# A minibinder against an NrdR-like domain: strand edge and helical face

A binder at this site has to satisfy two kinds of chemistry at once. An exposed strand offers backbone hydrogen bonds, while the neighboring helices present nonpolar and aromatic side chains among charged ones. The target is the transcriptional repressor NrdR-like N-terminal domain-containing protein from Candidatus Saccharibacteria. All structures here are models of the complex, and all outcomes are predictions drawn from them, not measurements.

Target sequence: MICIYCLSQKTRVLNSRAHRKNPLVWRRRTCTSCGKIFTSYERPSCDDLLIENSHGESNRFNIGTLTISIYLASQHNKKQALYDSFYIAQTVELEVIKISANRLPNDHINTYDLVKITYSILRRFDEAIAMQYAIQQGYISSIKRQRGRPSIQKNDNY

Starting binder: MKIIRIPFYGRDGERAYQDVPVPDDPDEDDREFAEGFAEAMQELYRRGMDELVEQFERELEER

The two are predicted to dock like this:
């Protein structure tokens, strides 16, 4: 890893710590050119994680987009929404990596599958967050106390 | 995608329905996902979160 300060390739690892429960490695590094110290994390790559939309187009999974969607769904408990949304999005990301690894090459999950995974994980944290997320993503079309006509809206957001 | 209609019951036993889009050839996971929404709504009623459920209903009526 190049030095974050001077961009020299002359860096080395001073110390490493593996996380006991998460697939993370913390590393302390030194630059032998400028002498400065910095830290890094090593985690599973998501660069190859693709999500297929309703038009058959595949795009990289965007944890930022998912974090925003979860944050927007969490507004009934605003004091925790800021901190929990990224943690939950990271949990979804790891689950999607595991599910995608069990699929054939080029058999990507779609946006509907991602919403199902996200909903399942959100229910573990808060049933109300999960419900709001399903509503905002268009996976509940209507609620009627009496008979009515349903409606459908395609949504490729997640 | 097609719509399936899933019944649920409010606080006073009032019957209501959720309309849920699913794939045209839904598998077991798709059906469980769709049915899970009705279970979640009934759980929110059991917890006394009626104002939140009413908010969800208003949001869906506006769409």
């Amino acid at each position: 890893m190049i030095c974050i300060y001077c961009l020299s390739q002359k860096t080395r690892v001073l110390n490493s710590r593996a996380h006991r429960k998460n697939p993370l490695v913390w590393r302390r590094r030194t630059c032998t050119s400028c002498g400065k110290i910095f830290t890094s994390y090593e985690r599973p790559s998501c660069d190859d994680l693709l999500i297929e939309n309703s038009h058959g187009e595949s795009n990289r999974f965007n944890i930022g987009t998912l974090t925003i969607s979860i944050y927007l769904a969490s507004q009934h408990n605003k004091k925790q929404a800021l901190y929990d949304s990224f943690y939950i999005a990271q949990t979804v990301e790891l689950e999607v990596i595991k599910i995608s690894a069990n699929r054939l090459p080029n058999d990507h999950i779609n946006t509907y599958d991602l919403v199902k995974i996200t909903y399942s994980i959100l229910r573990r944290f808060d049933e109300a967050i999960a419900m709001q997320y399903a509503i905002q993503q268009g996976y509940i079309s209507s609620i009627k106390r009496q008979r009515g006509r349903p409606s459908i809206q395609k949504n490729d957001n997640y | 995608m097609k719509i399936i209609r899933i019944p649920f019951y409010g606080r006073d036993g009032e019957r209501a329905y959720q309309d849920v889009p699913v794939p045209d050839d839904p598998d077991e996971d798709d059906r469980e996902f769709a049915e899970g929404f009705a279970e979640a709504m009934q759980e929110l009623y059991r917890r006394g979160m009626d104002e939140l459920v009413e908010q969800f209903e208003r949001e869906l009526e506006e769409r």

The 63-residue binder lays its second strand along target Ser141 to Lys144 and rests two helices on the adjoining surface. Each step applies edits to the baseline, the best design so far, and is compared with it.

## The paired strand and the helices beside it

Step 1, V22Y, is predicted to impair binding. Binder Val22, late in the second strand, only grazes target Tyr112. With tyrosine there, the model cannot place the binder reliably. The large ring may be hard to accommodate, but the old contact is too marginal to explain much.

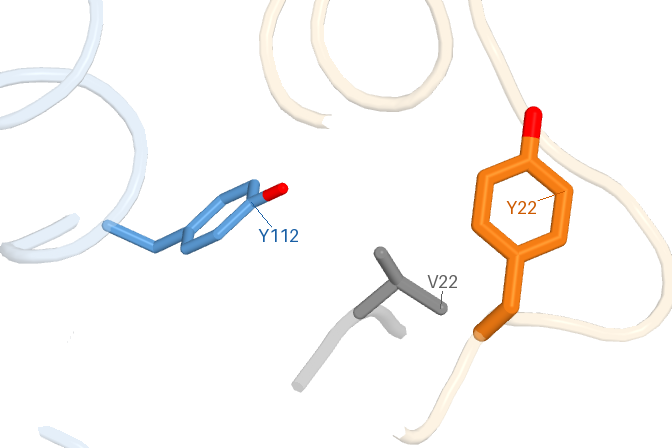
V22Y near target Tyr112, overlaid on the baseline pose, with the old side chain gray, the new one orange and target residues blue. In every panel, a dashed line is a polar contact in that particular model; the description keeps to bonds found in a majority of the models.

Step 2, Y17Q+Q18A+R63L, ranks lower. In the baseline, binder Tyr17 pairs its backbone with target Lys144, Gln18 brushes target Ile140, Ser142 and Ile143, and the terminal Arg63 lies lightly against target Ile135, Gln136 and Gly138. The variant has no dependable docking arrangement, and the blame cannot be assigned to one edit.

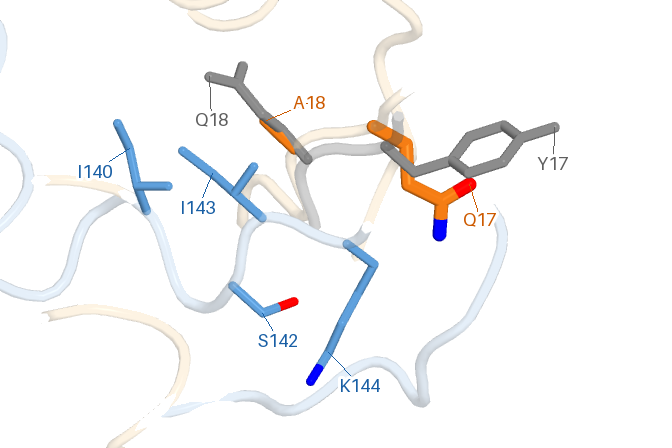
Y17Q+Q18A with target Ile140, Ser142, Ile143 and Lys144.

In step 3, F33E+Y45Q+L52M ranks lower and leaves the binder's position uncertain. Phe33, in the binder's first helix, normally sits against target Tyr112, Lys116, Tyr119 and Tyr139. Binder Tyr45 hydrogen-bonds to target Arg145, and Leu52 touches target Ala128. Putting a charge among aromatic rings is a plausible cost, although the other edits may contribute.

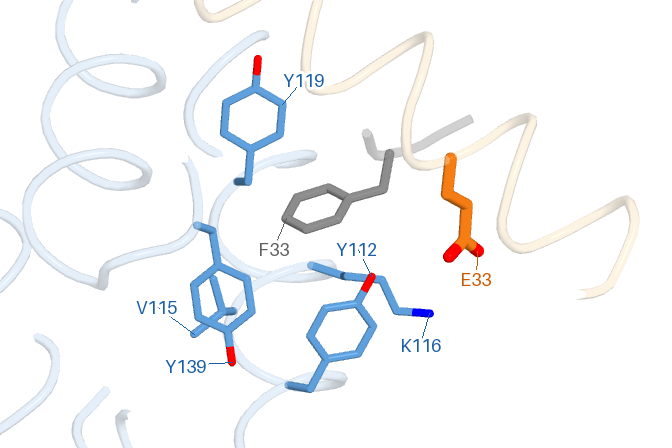
F33E overlaid on the baseline pose, with target Tyr112, Lys116, Tyr119 and Tyr139.

Step 4 makes E57D, which is predicted to impair binding. Glu57, in the binder's second helix, lies against target Ile143 and Arg145 and forms a salt bridge with the arginine. Aspartate yields no trustworthy complex. It keeps the charge but is one carbon shorter and less suited to helices, so reach or helix stability may be the issue.

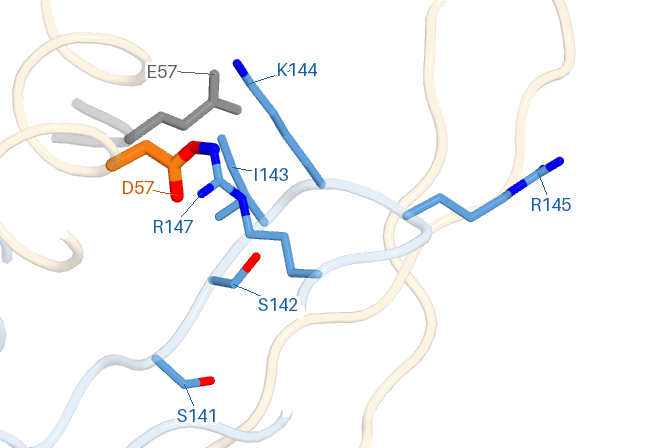
E57D beside target Ile143 and Arg145.

V22G, step 5, ranks lower, with no well-defined binding mode. Both enlarging and removing the binder's valine thus fare poorly, despite its faint contact with target Tyr112. Valine's branched side chain favors strands, so its role may be to support the binder's own fold.

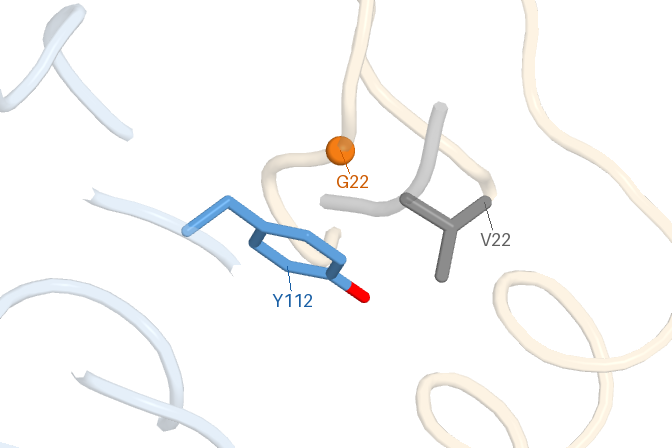
V22G near target Tyr112.

Step 6, F33Q, is predicted to impair binding, and the docking is again unresolved. This isolates binder position 33 and shows that even a neutral polar replacement ranks below phenylalanine. The ring probably supplies a broad nonpolar face for the target's tyrosines and the carbon chain of its Lys116.

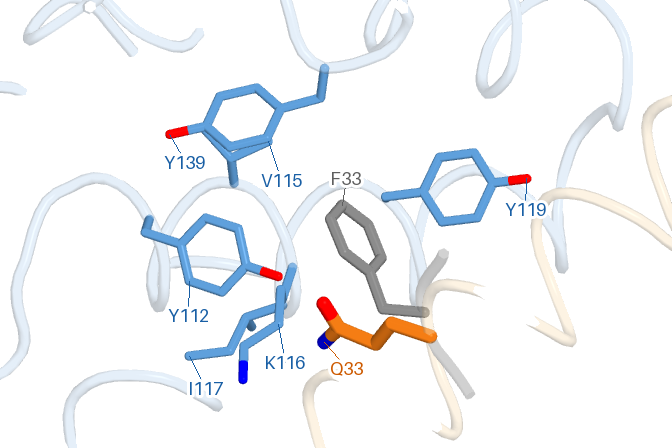
F33Q overlaid on the baseline pose, among target Tyr112, Lys116, Tyr119 and Tyr139.

F8L ranks lower in step 7. Phe8 reaches from the binder's first strand to target Ile143, whereas the leucine variant cannot be positioned with confidence. Leucine is also hydrophobic, which suggests that the ring's size or flat shape matters.

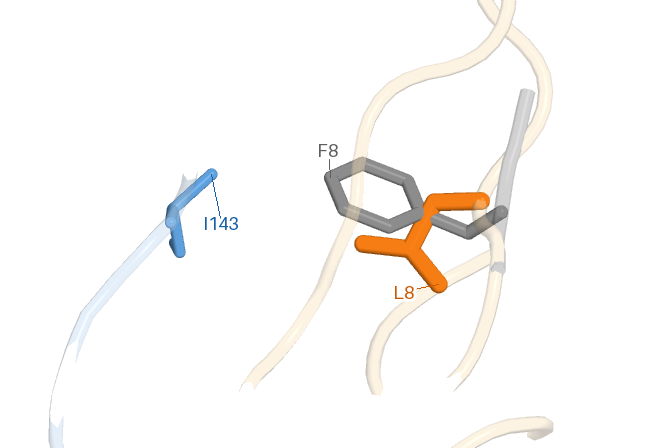
F8L overlaid on the baseline pose, next to target Ile143.

Step 8 combines A16E+Y45H+L60A and is predicted to impair binding. Binder Ala16 has only glancing contact with target Lys144 and Arg145, and Tyr45 hydrogen-bonds to that arginine. Binder Leu60 nestles among target Ile135, Ile140, Ser142 and Ile143. No reliable complex emerges. Alanine could leave a hollow in this largely nonpolar patch, but its effect is not isolated.

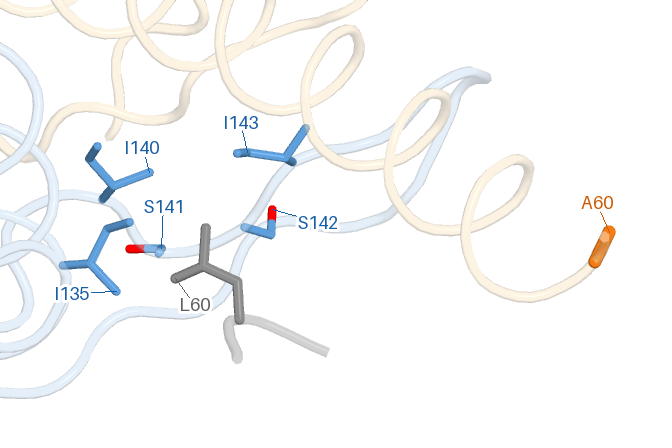
L60A overlaid on the baseline pose, with target Ile135, Ile140, Ser142 and Ile143.

With M1E+Y17E+L60I, step 9 ranks lower and gives an ambiguous placement. The edits put acids at binder Met1, which touches target Tyr112, and at Tyr17, opposite target Lys144. They also reshape binder Leu60 within the target's isoleucine cluster. Isoleucine branches nearer the backbone and may fit less well, though any of the edits could be responsible.

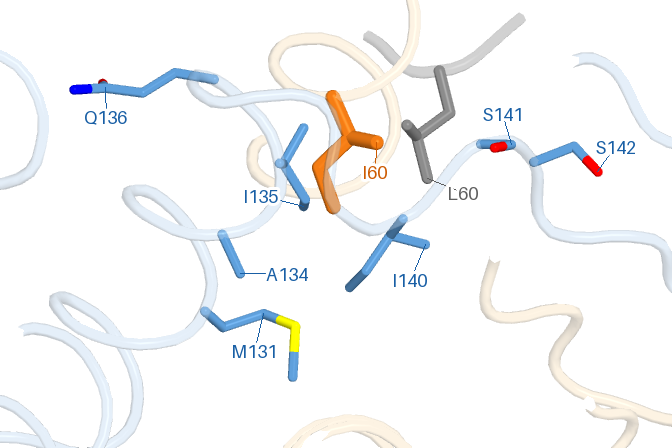
L60I overlaid on the baseline pose, near target Ile135, Ile140 and Ser142.

Step 10, D30S, is predicted to impair binding. Asp30, in the binder's first helix, forms a salt bridge with target Lys116, which neutral serine cannot replace. The variant has no credible modeled position, consistent with that charge pair helping to locate the helix.

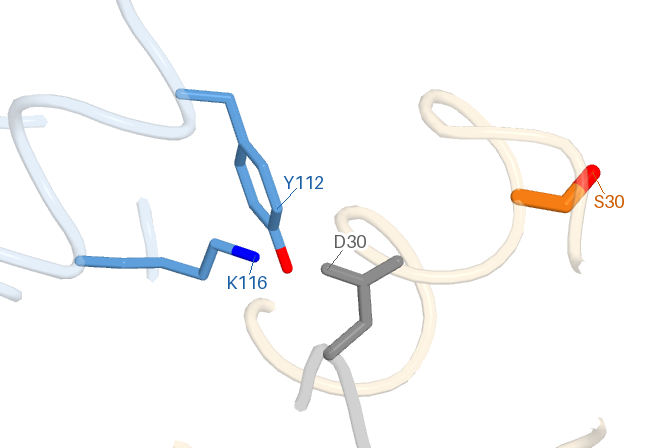
D30S overlaid on the baseline pose, with target Tyr112 and Lys116.

In step 11, D19E ranks far higher and becomes the baseline. Binder Asp19 pairs its backbone with target Ser141 and Ser142 and makes a further hydrogen bond to Ser142. Glu19 keeps all of these and also lies against target Lys144, while binder Glu61 gains contact with target Ile143. The extra carbon likely lets the acid reach the lysine, and glutamate is generally more comfortable in a strand than aspartate.

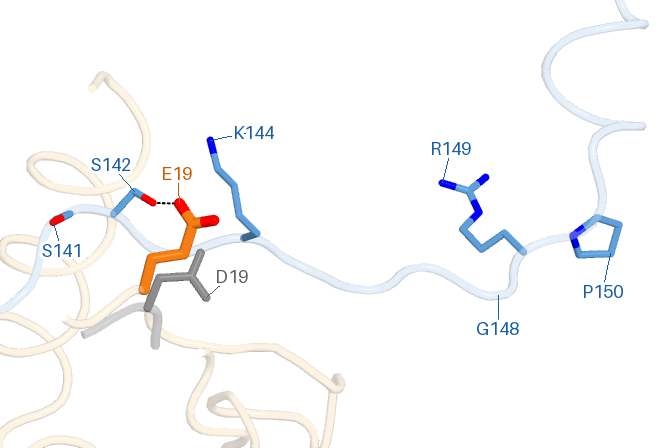
D19E with target Ser141, Ser142 and Lys144.

## The helical face and the Ile143 patch

Step 12, A40I, ranks lower. Ala40, in the binder's first helix, touches only target Glu127. Isoleucine also reaches target Tyr119, Arg123 and Met131, and binder Glu39 gains a salt bridge with Arg123. However, binder Leu44 loses target Glu127 and Ala128, and binder Gln18 loses target Ile140. The added bulk may wedge the helix out of position, so broader local contact need not mean a better fit.

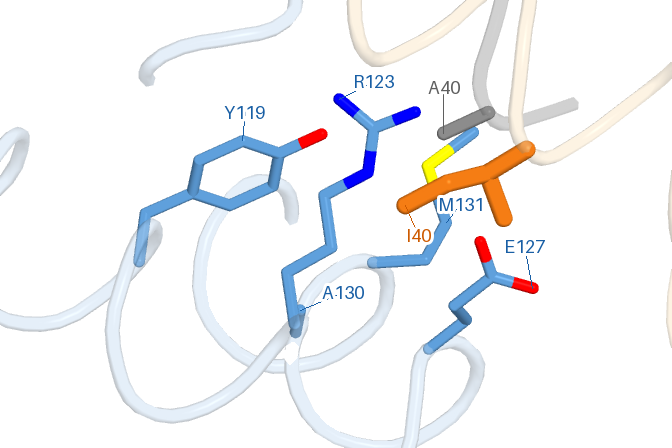
A40I with target Tyr119, Arg123, Glu127 and Met131.

A16M+Q18L+E61N, step 13, is predicted to improve binding, and all three edits carry forward. Binder Met16 rests on target Arg145, as alanine does in the baseline. Position 18 trades glutamine against target Ile140 for leucine against target Ile143. Asn61 gives up glutamate's contact with Ile143 and its salt bridge to Arg145, while binder Glu59 gains a hydrogen bond to target Gln132. A more hydrophobic strand may suit the isoleucines, but no edit can be credited alone.

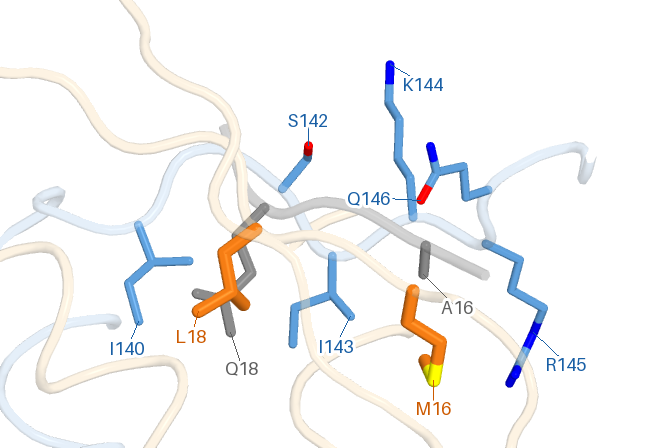
A16M+Q18L with target Ile140, Ile143 and Arg145.

Step 14, L44Y, ranks higher and joins the baseline. Leu44, in the binder's first helix, sits on target Glu127 and Ala128. Tyrosine instead hydrogen-bonds to the backbone of Glu127 and leans on target Met131. A ring with a polar tip plausibly suits this mixed surface.

The change spreads across the interface. Binder Met16 gains target Ile143, Leu18 gains Ile140, and Asp29 forms a salt bridge with Lys116. Meanwhile, binder Phe33, Ala40 and Met41 lose contact with target Tyr139, Glu127 and Ile143, respectively.

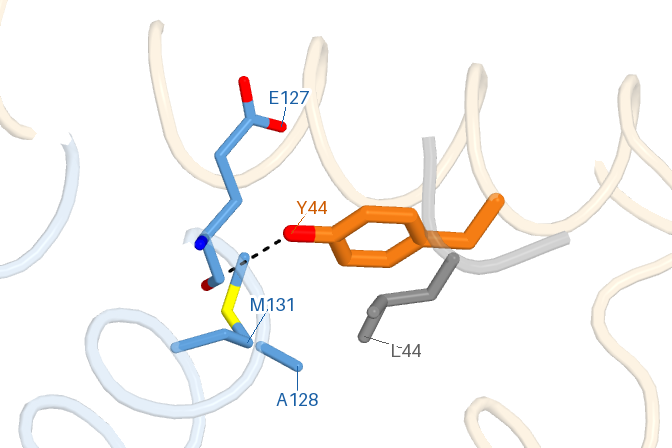
L44Y with target Glu127, Ala128 and Met131.

In step 15, L18H is predicted to impair binding severely. Binder Leu18 spans target Ile140 and Ile143, and with histidine the model finds no convincing arrangement. A rigid, polar ring probably fits poorly between these aliphatic side chains.

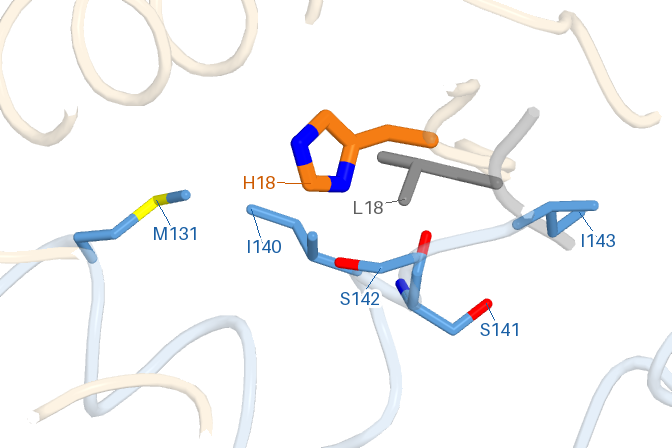
L18H near target Ile140 and Ile143.

Step 16, Y17N+D30I+E57L, ranks far lower. Binder Asn17 keeps the backbone pairing with target Lys144 but loses tyrosine's packing against Lys144 and Gln146. Binder Ile30 still touches target Tyr112 and adds Tyr139, but forfeits the salt bridge to Lys116. Binder Leu57, like glutamate, contacts target Ile143.

Elsewhere, binder Met1 leaves target Tyr112, Leu18 leaves Ile140, and Pro21 shifts from Tyr139 to Ser141. New contacts from binder Glu19 to target Ser141 and Lys144 do not compensate. The lost salt bridge echoes D30S, though the individual costs remain unknown.

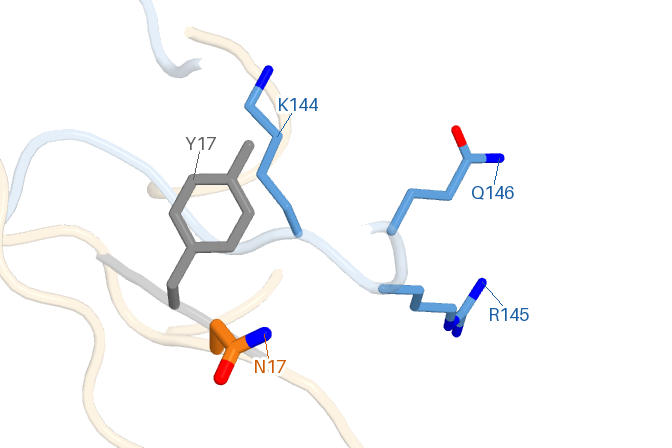
Y17N with target Lys144, Arg145 and Gln146.

## The second helix and the C-terminus

Q55R, step 17, ranks about the same and is not kept. Binder Gln55 hydrogen-bonds to target Gln132. Arginine preserves that bond and also packs against and hydrogen-bonds to target His76. These additions bring no predicted gain, perhaps because restraining a long, flexible side chain offsets them.

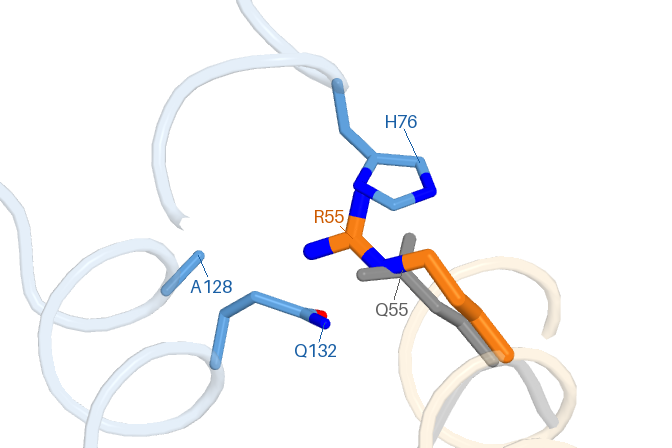
Q55R with target His76 and Gln132.

Step 18, R63Q, leaves predicted binding essentially unchanged, so arginine stays. Binder Arg63 hydrogen-bonds to the backbones of target Ile135 and Gln136 and rests on Ile135. Glutamine retains only the bond to Ile135, and binder Arg11 comes close to the like-charged target Arg145. The terminal position appears tolerant of this polar swap.

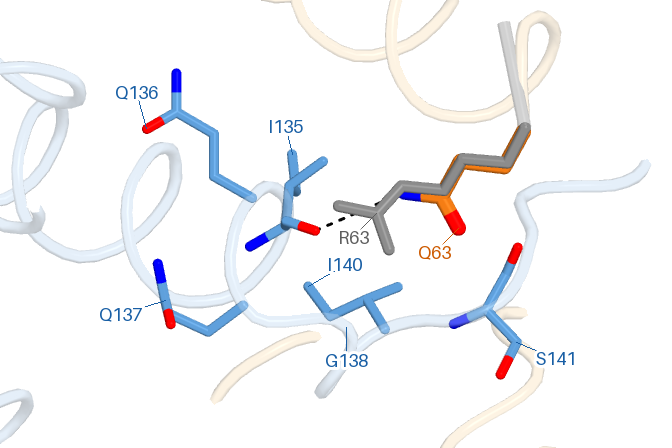
R63Q with target Ile135 and Gln136.

## The complete interface

The best design is the baseline set in step 14, carrying A16M+Q18L+D19E+L44Y+E61N. It ranks far higher than the start, and its interface is modeled with confidence.

Final binder: MKIIRIPFYGRDGERMYLEVPVPDDPDEDDREFAEGFAEAMQEYYRRGMDELVEQFERELNER

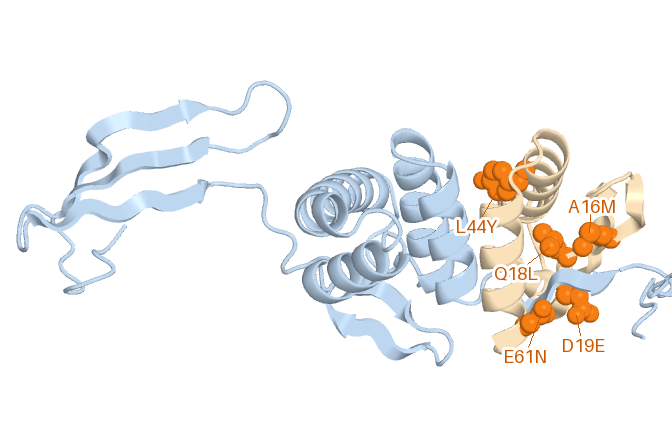
The final complex, with the target pale blue, the binder pale orange and side chains that differ from the start as orange spheres.

The predictions favor a binder strand that pairs with target Ser141, Ser142, Lys144 and Gln146. Glutamate is preferred over aspartate at binder position 19, where it forms a salt bridge with Lys144 in the final model. Tyr17 lies along the same lysine, and Val22 appears to serve a structural role.

The target's Ile135, Ile140 and Ile143 are best met by hydrophobic side chains, supplied by binder Phe8, Met16, Leu18 and Leu60. The helical face favors aromatic rings at binder position 33, against the target's tyrosines, and at 44, where a hydroxyl can reach the Glu127 backbone. Binder Phe37 and Phe56 also pack broadly around target Met131, though neither is varied. An acid at binder position 30 complements target Lys116.

The predictions argue against polar replacements for binder Phe33, histidine at 18, leucine at 8, aspartate at 57 and the bulk of isoleucine at 40. Binder positions 55 and 63 tolerate the polar swaps tried, with no predicted benefit.